The target is a TonB C-terminal domain-containing protein from Acinetobacter.

Target sequence: MNYSKLLDTSNLIESDITTQTKNQTTENVAMEVNKKAETQIIVPSTKRDFVNKIHNAWSIPVGLSAQKATARIILTESGAVSSIILVNASDPMLKESIVQAVYSAAPFPMPSDPDARREARSFTASFTVK

Starting nanobody, numbered sequentially along its chain: EVQLVESGGGLVQAGGSLRLSCAASGSTSSIIRSRWYRQAPGKQRELVASIFFNGITFYVDSVKGRFTISRDNAENTLYLQMNSLKPEDTAVYYCWDELGGGGNEEYWGQGTQVTVSS

Predicted structure:
Amino acid sequence: MNYSKLLDTSNLIESDITTQTKNQTTENVAMEVNKKAETQIIVPSTKRDFVNKIHNAWSIPVGLSAQKATARIILTESGAVSSIILVNASDPMLKESIVQAVYSAAPFPMPSDPDARREARSFTASFTVK
Amino acid sequence: EVQLVESGGGLVQAGGSLRLSCAASGSTSSIIRSRWYRQAPGKQRELVASIFFNGITFYVDSVKGRFTISRDNAENTLYLQMNSLKPEDTAVYYCWDELGGGGNEEYWGQGTQVTVSS
Repeated sequence: MNYSKLLDTSNLIESDITTQTKNQTTENVAMEVNKKAETQIIVPSTKRDFVNKIHNAWSIPVGLSAQKATARIILTESGAVSSIILVNASDPMLKESIVQAVYSAAPFPMPSDPDARREARSFTASFTVK
Repeated sequence: EVQLVESGGGLVQAGGSLRLSCAASGSTSSIIRSRWYRQAPGKQRELVASIFFNGITFYVDSVKGRFTISRDNAENTLYLQMNSLKPEDTAVYYCWDELGGGGNEEYWGQGTQVTVSS
């Protein structure tokens, strides 16, 4: 299998020194694709772990009707909470409980890779009261 | 056991300011969360603001940017600074404390009247 095909073979235009340059360029692109693939795997699993940590810390207030809410959360580089924006939540007691859950779950364990860490800083969590 | 006493209510014109205080006495070291609630005539009591033991605050949308909740641990006093007051802020204001310690006990003050005239 031609590993150039893994990287969009339409880009294989070369010159007379291309054998050494092409091999170096192809290896560099393959390394960059592998780095992107690692980020694409690490970031979703990291965000899922953050959401699970929040859900485990969530104490649902008594007496709420069935409803759903979403929190958009921004973290610092160290995993502390920088901001929480509540969407589709109107009940103040539900909103208060979500804010408490997010802060109780903090700090969030950030990935060591700088690109993954930057991408993991922004995520959403959904909350359902049945 | 905790005892809560509110003060600082009164009559104020729209646009004015008031600072409510809630003095706590008793086993105050167990307090993990404090809230202000209010109740207007003929309406249900509603949450206004909360402060957690770690200093994080929460405000309902109708008071956000106008009201500030704070706590002085040395004086065991909860505050609500109310600025840009509106007639719809007229209510009896109650302070509320939640104790940790496994008992999940809560205590209420008796309330202080705030009246905002237009």

Every structure and binding outcome here comes from computation, not experiment.

What happens with F52R, in the binder's CDR2?

Result: The variant is predicted to bind far worse than the starting design, which remains the template. F52 rests against target E96 and Q100, and with arginine the model finds no reliable pose. A positive charge near glutamate looks attractive, but apparently cannot replace the flat ring.

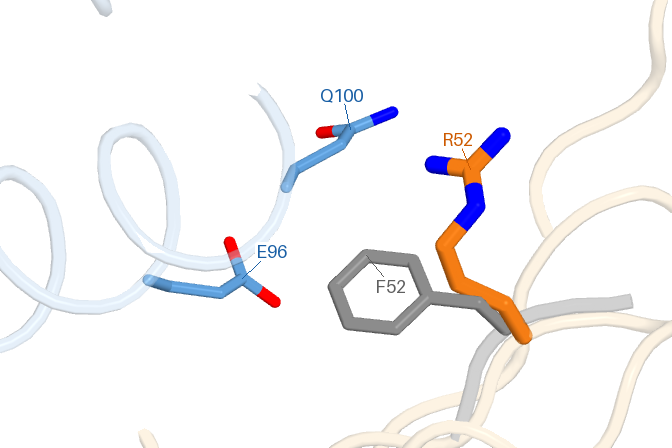
F52R overlaid on the template's pose near target E96 and Q100, with the old side chain gray, the new one orange and target residues blue. These views use one predicted model apiece and draw its polar contacts as dashes; the text follows the consensus of the predictions, so the two can differ.

How does F58Q, also in CDR2, fare?

Result: This mutation is predicted to be very harmful. F58 lies against target K95, E96 and V99, whereas the glutamine variant cannot be placed with confidence. A polar amide probably covers valine and the carbon stems of the charged residues poorly.

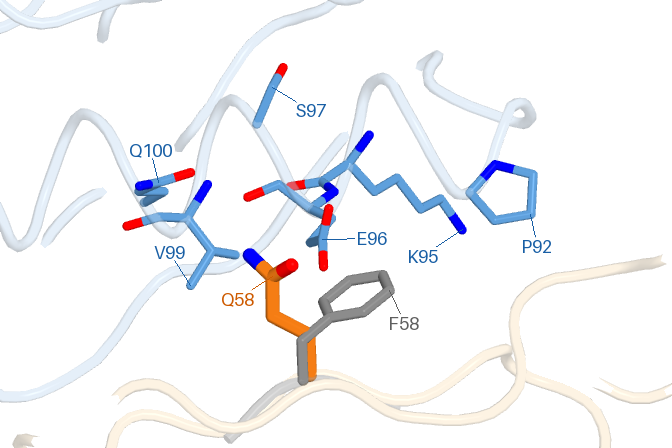
F58Q on the template's pose, with target residues including K95, E96 and V99.

What about R35H in CDR1, together with S50R and I56M in CDR2?

Result: By the score, the combination is far inferior. In the template, R35 forms a salt bridge with target E96, S50 hydrogen-bonds to the same glutamate, and I56 touches target Y103. No dependable pose emerges. Disturbing both partners of E96 is a plausible cause, though no mutation is tested alone.

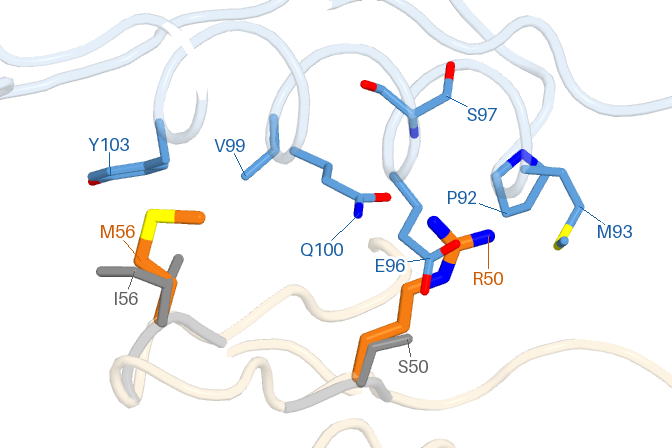
S50R and I56M on the template's pose, near target E96, Q100 and Y103.

What does F52S do in CDR2?

Result: The model makes this variant much less likely to bind and gives it no settled pose. Serine is presumably too small to fill the ring's place against target E96 and Q100.

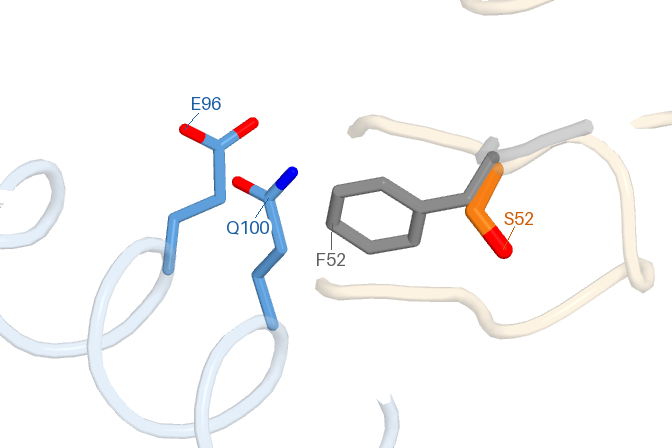
F52S on the template's pose, beside target E96 and Q100.

How do the CDR2 mutations S50F, F52V and F58W perform together?

Result: Predicted binding is far worse, with no trustworthy pose. The variant removes the hydroxyl that bonds to target E96, shrinks the side chain beside target Q100, and enlarges the ring beside target K95 and V99. All the replacements are hydrophobic, which suggests that greasiness alone is not enough here.

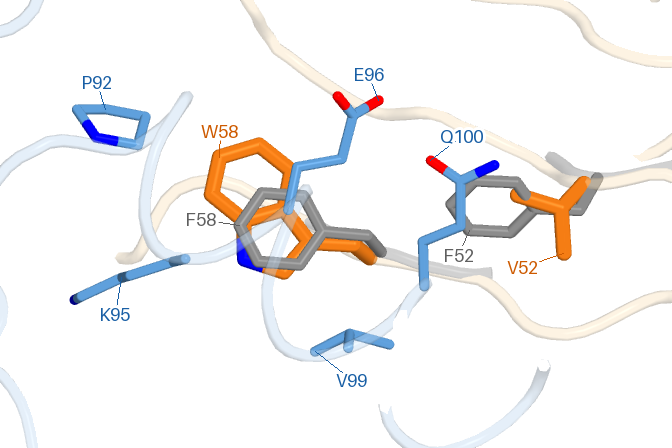
F58W and F52V on the template's pose, near target K95, E96, V99 and Q100.

What is the effect of F52Y in CDR2?

Result: It is predicted to be very harmful. Tyrosine adds only a hydroxyl to the ring that meets target E96 and Q100, yet the binder loses its well-defined placement. The site may have little tolerance for extra length or polarity at the ring's tip.

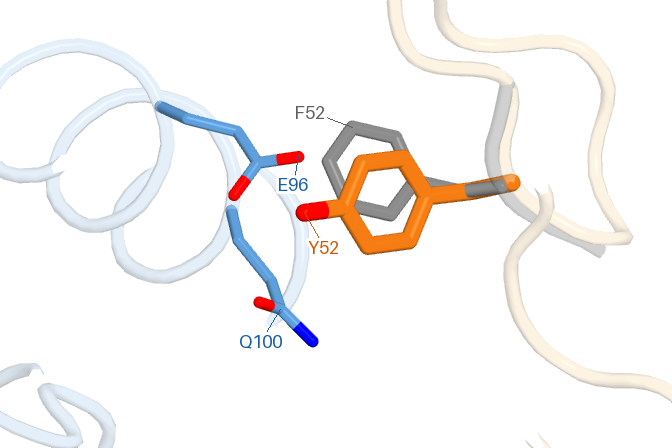
F52Y on the template's pose, next to target E96 and Q100.

How does I32T, in CDR1, compare with the template?

Result: This variant is predicted to bind better and becomes the template. Neither isoleucine nor threonine makes a lasting contact with the target, so the contacts do not explain the gain.

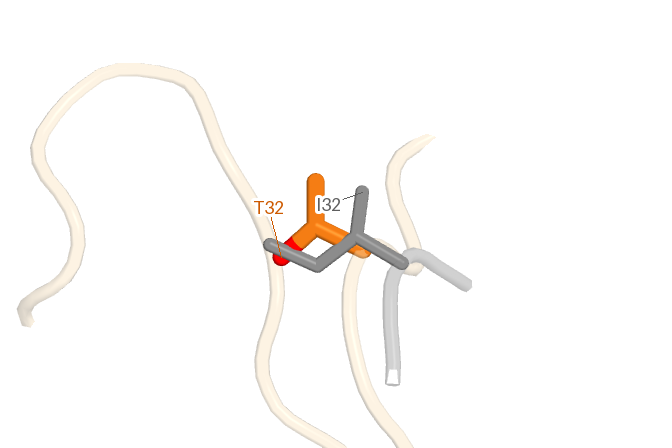
I32T, with no target residue near enough to draw.

What follows from G101Y, in CDR3?

Result: The variant is inferior by the score, so the I32T template stays. Neither residue touches the target consistently. Losing glycine's flexibility might alter the loop, but the contacts offer no explanation.

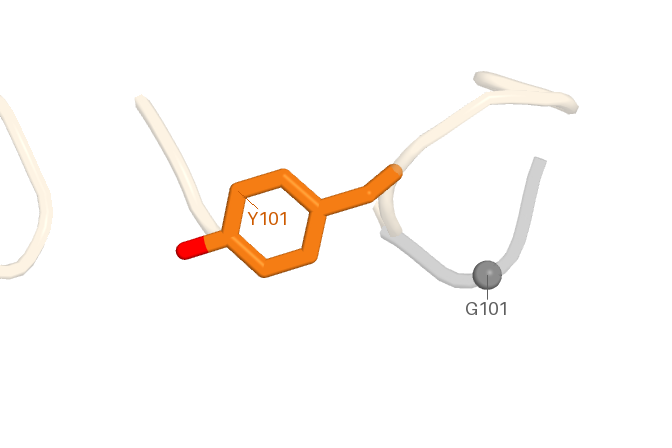
G101Y, with the template overlaid on the new pose and no target residue close enough to show.

What if R35N in CDR1 is combined with I56V and F58Y in CDR2?

Result: By the model, this variant is less likely to bind, and it sits differently on the target. N35 has no stable contact to replace the salt bridge to target E96. Binder position 56 moves from target Y103 to Q100, while position 58 leaves target K95 and E96 for Y103. Losing the charged anchor may let the binder shift, although the three effects cannot be separated.

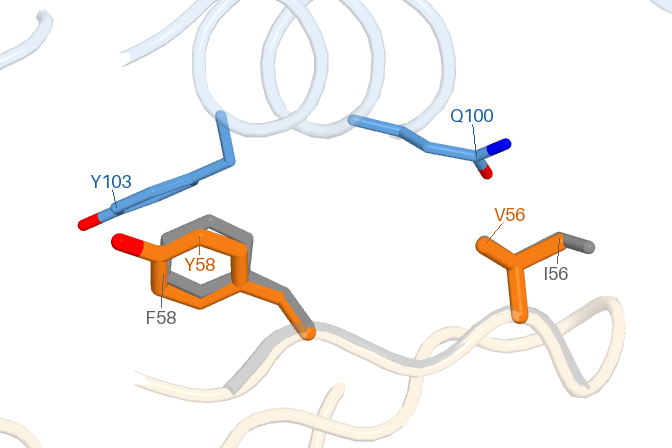
F58Y and I56V near target Q100 and Y103, with the template overlaid on the new pose.

How does R33K in CDR1 fare alongside S50G and F52Y in CDR2?

Result: The set is predicted to be very harmful and yields no reliable pose. In the template, R33 pairs with target E96 and hydrogen-bonds to target Q100, S50 bonds to E96, and F52 leans on both. F52Y was already damaging alone, so it could account for the loss without the others.

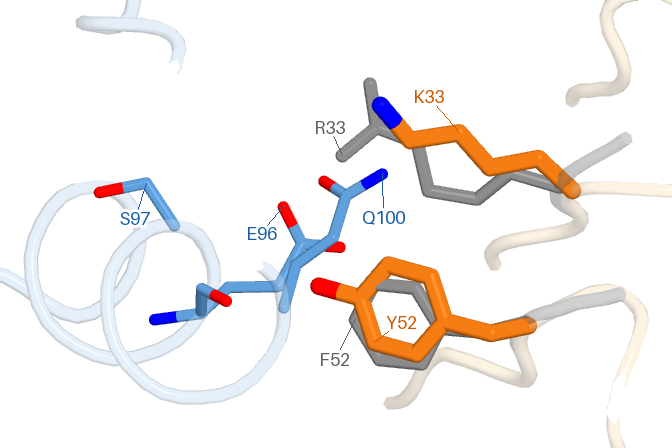
F52Y and R33K on the template's pose, near target E96, S97 and Q100.

What does F52Y do by itself, now that the template carries I32T?

Result: Again the variant is predicted to bind far worse. This time there is a pose, in which Y52 still touches target Q100 and hydrogen-bonds to target E96 where F52 packed against it. The new bond apparently fails to repay the lost packing or the cost of taking a hydroxyl out of water.

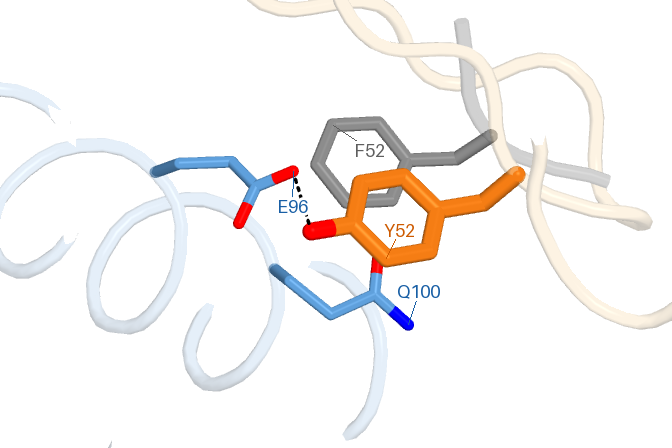
F52Y with target E96 and Q100.

What comes of R33K and R35F in CDR1, plus F52L in CDR2?

Result: This variant is far inferior by the score and cannot be confidently placed. Both arginines that pair with target E96 are replaced, as is the ring against target E96 and Q100. Weaker charge pairing and poorer fit may both contribute.

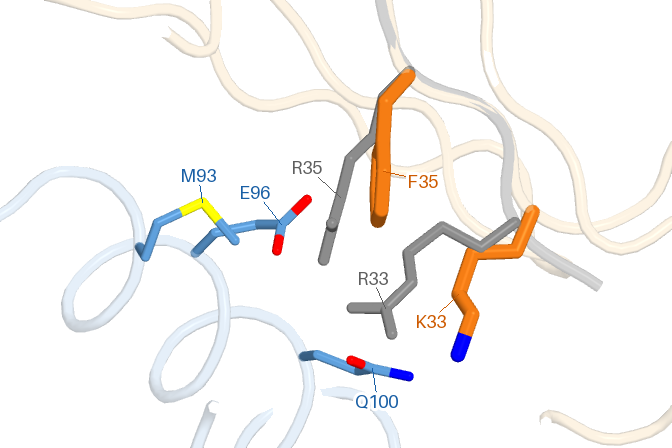
R33K and R35F on the template's pose, near target M93, E96 and Q100.

How does the binder respond to F58R in CDR2?

Result: It is much less likely to bind, by the model, and its pose is uncertain. In this template F58 rests on target K95 and E96. Arginine could be repelled by that lysine, but since glutamine also fares badly, loss of the ring is the simpler inference.

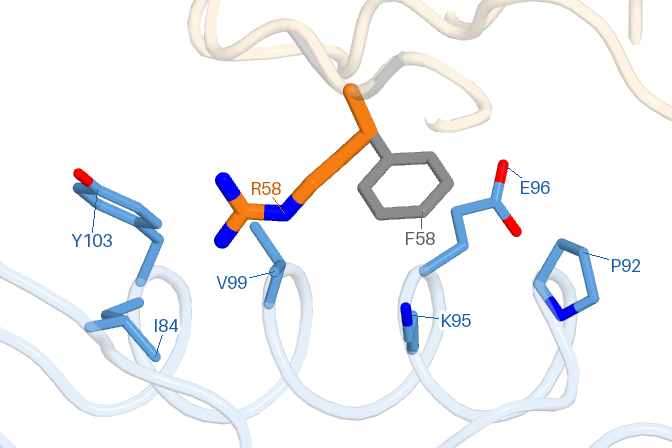
F58R on the template's pose, with target residues including K95, E96 and V99.

What happens with R35L in CDR1?

Result: Predicted binding is far worse, and no convincing pose remains. Leucine cannot form the salt bridge to target E96, so this single mutation points to that pairing as an anchor.

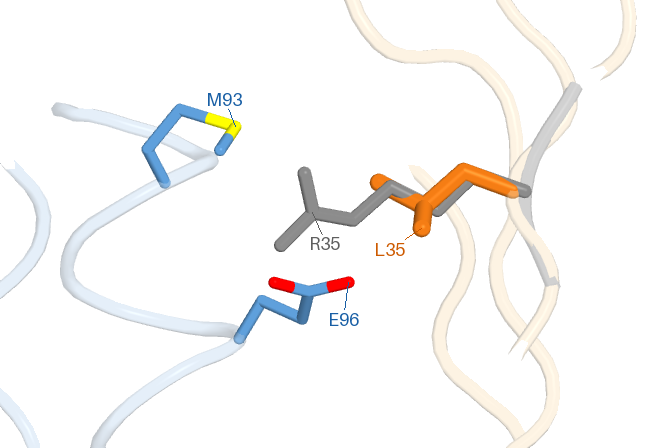
R35L on the template's pose, beside target M93 and E96.

Where does F52N, in CDR2, leave the design?

Result: The mutation is predicted to be harmful. N52 touches and hydrogen-bonds to target Q100 but gives up the ring's contact with target E96. The backbone of binder I56 also gains a bond to Q100, while binder R33 loses its own, and framework L47 comes away from target P92. The new polar contacts seem not to make up for those lost.

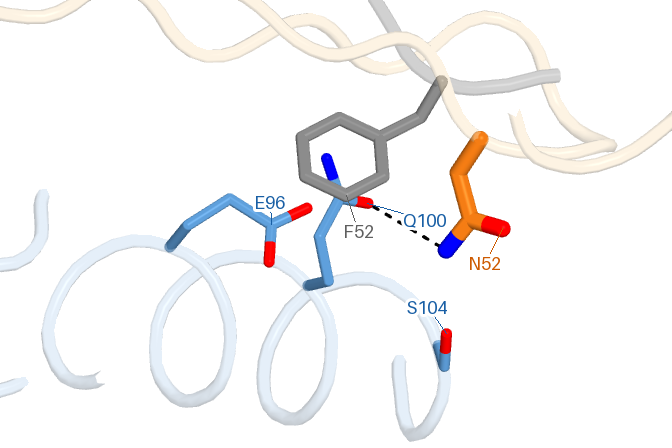
F52N with target E96, Q100 and S104.

What about R33T in CDR1, T57P in CDR2 and E105R in CDR3?

Result: Together they are predicted to be helpful, and this variant becomes the template. T33 keeps the hydrogen bond to target Q100 but lacks the salt bridge to target E96. Binder positions 57 and 105 make no persistent contact before or after. Elsewhere, binder F52 now reaches target V99, and binder F53 meets target S104. A shorter residue at 33 or a stiffer CDR2 might let those rings settle closer, but no single mutation can take the credit.

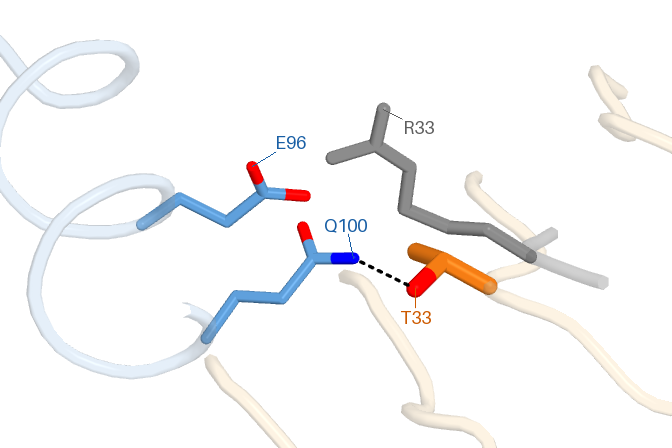
R33T with target E96 and Q100.

How does R35K, in CDR1, compare with this template?

Result: By the score it is far inferior, with no dependable pose. R35 both lies against target E96 and forms a salt bridge with it. Lysine keeps the charge, so arginine's reach and flat, hydrogen-bonding tip probably matter too, perhaps especially with binder R33 gone.

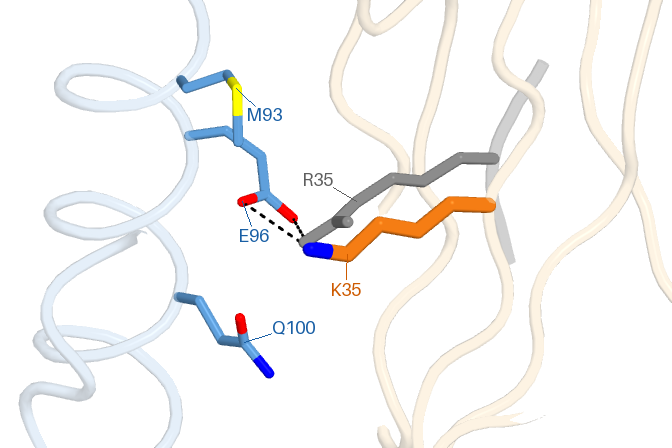
R35K with target M93, E96 and Q100.

What is the effect of I31V in CDR1, N54D in CDR2 and R105K in CDR3?

Result: The variant is predicted to bind far worse, and its placement is unresolved. In the template, I31 and R105 have no regular contact with the target, and N54 only grazes target Y103. These contacts do not explain so large a loss.

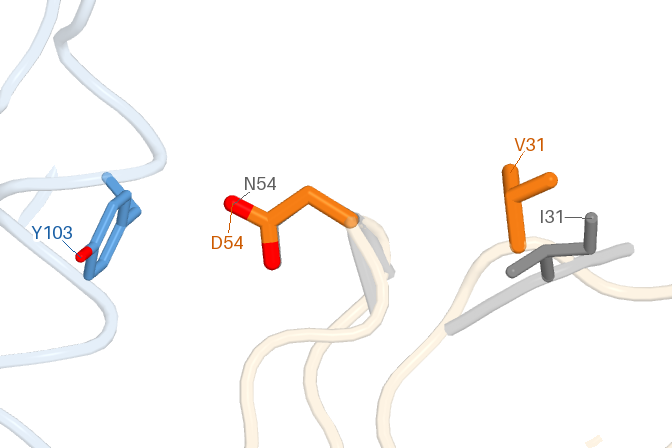
I31V and N54D on the template's pose, with target Y103.

The best design overall carries I32T, R33T, T57P and E105R. It is predicted to bind far better than the starting nanobody, with moderate confidence in the modelled interface.

Final sequence: EVQLVESGGGLVQAGGSLRLSCAASGSTSSITTSRWYRQAPGKQRELVASIFFNGIPFYVDSVKGRFTISRDNAENTLYLQMNSLKPEDTAVYYCWDELGGGGNREYWGQGTQVTVSS

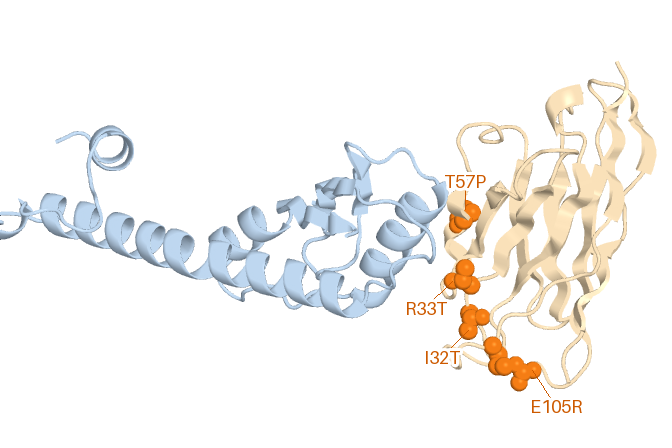
The whole final complex, with the target pale blue, the binder pale orange and side chains that differ from the start as orange spheres.

The predictions favor a binder that surrounds E96 on the target's helical surface. Arginine at binder position 35 supplies the salt bridge, and phenylalanines at 52 and 58 together cover target K95, E96, V99 and Q100. Serine at 50 adds a hydrogen bond to E96, though it is never varied alone. Position 33 bonds to target Q100 and need not be charged, since threonine serves in the company of P57 and R105. Threonine is also preferred to isoleucine at 32, without any steady contact.

Around this core, binder F53 meets target S104 and binder I56 meets target Y103. From the framework, L47 covers target P92, M93 and E96, V60 touches target P92, and D61 pairs with target K95, though none of these contacts is tested in isolation. The predictions argue against replacing R35, even with lysine, against swapping either central phenylalanine for a small, polar or charged residue, and against trading the packing of F52 for a hydrogen bond, even through tyrosine.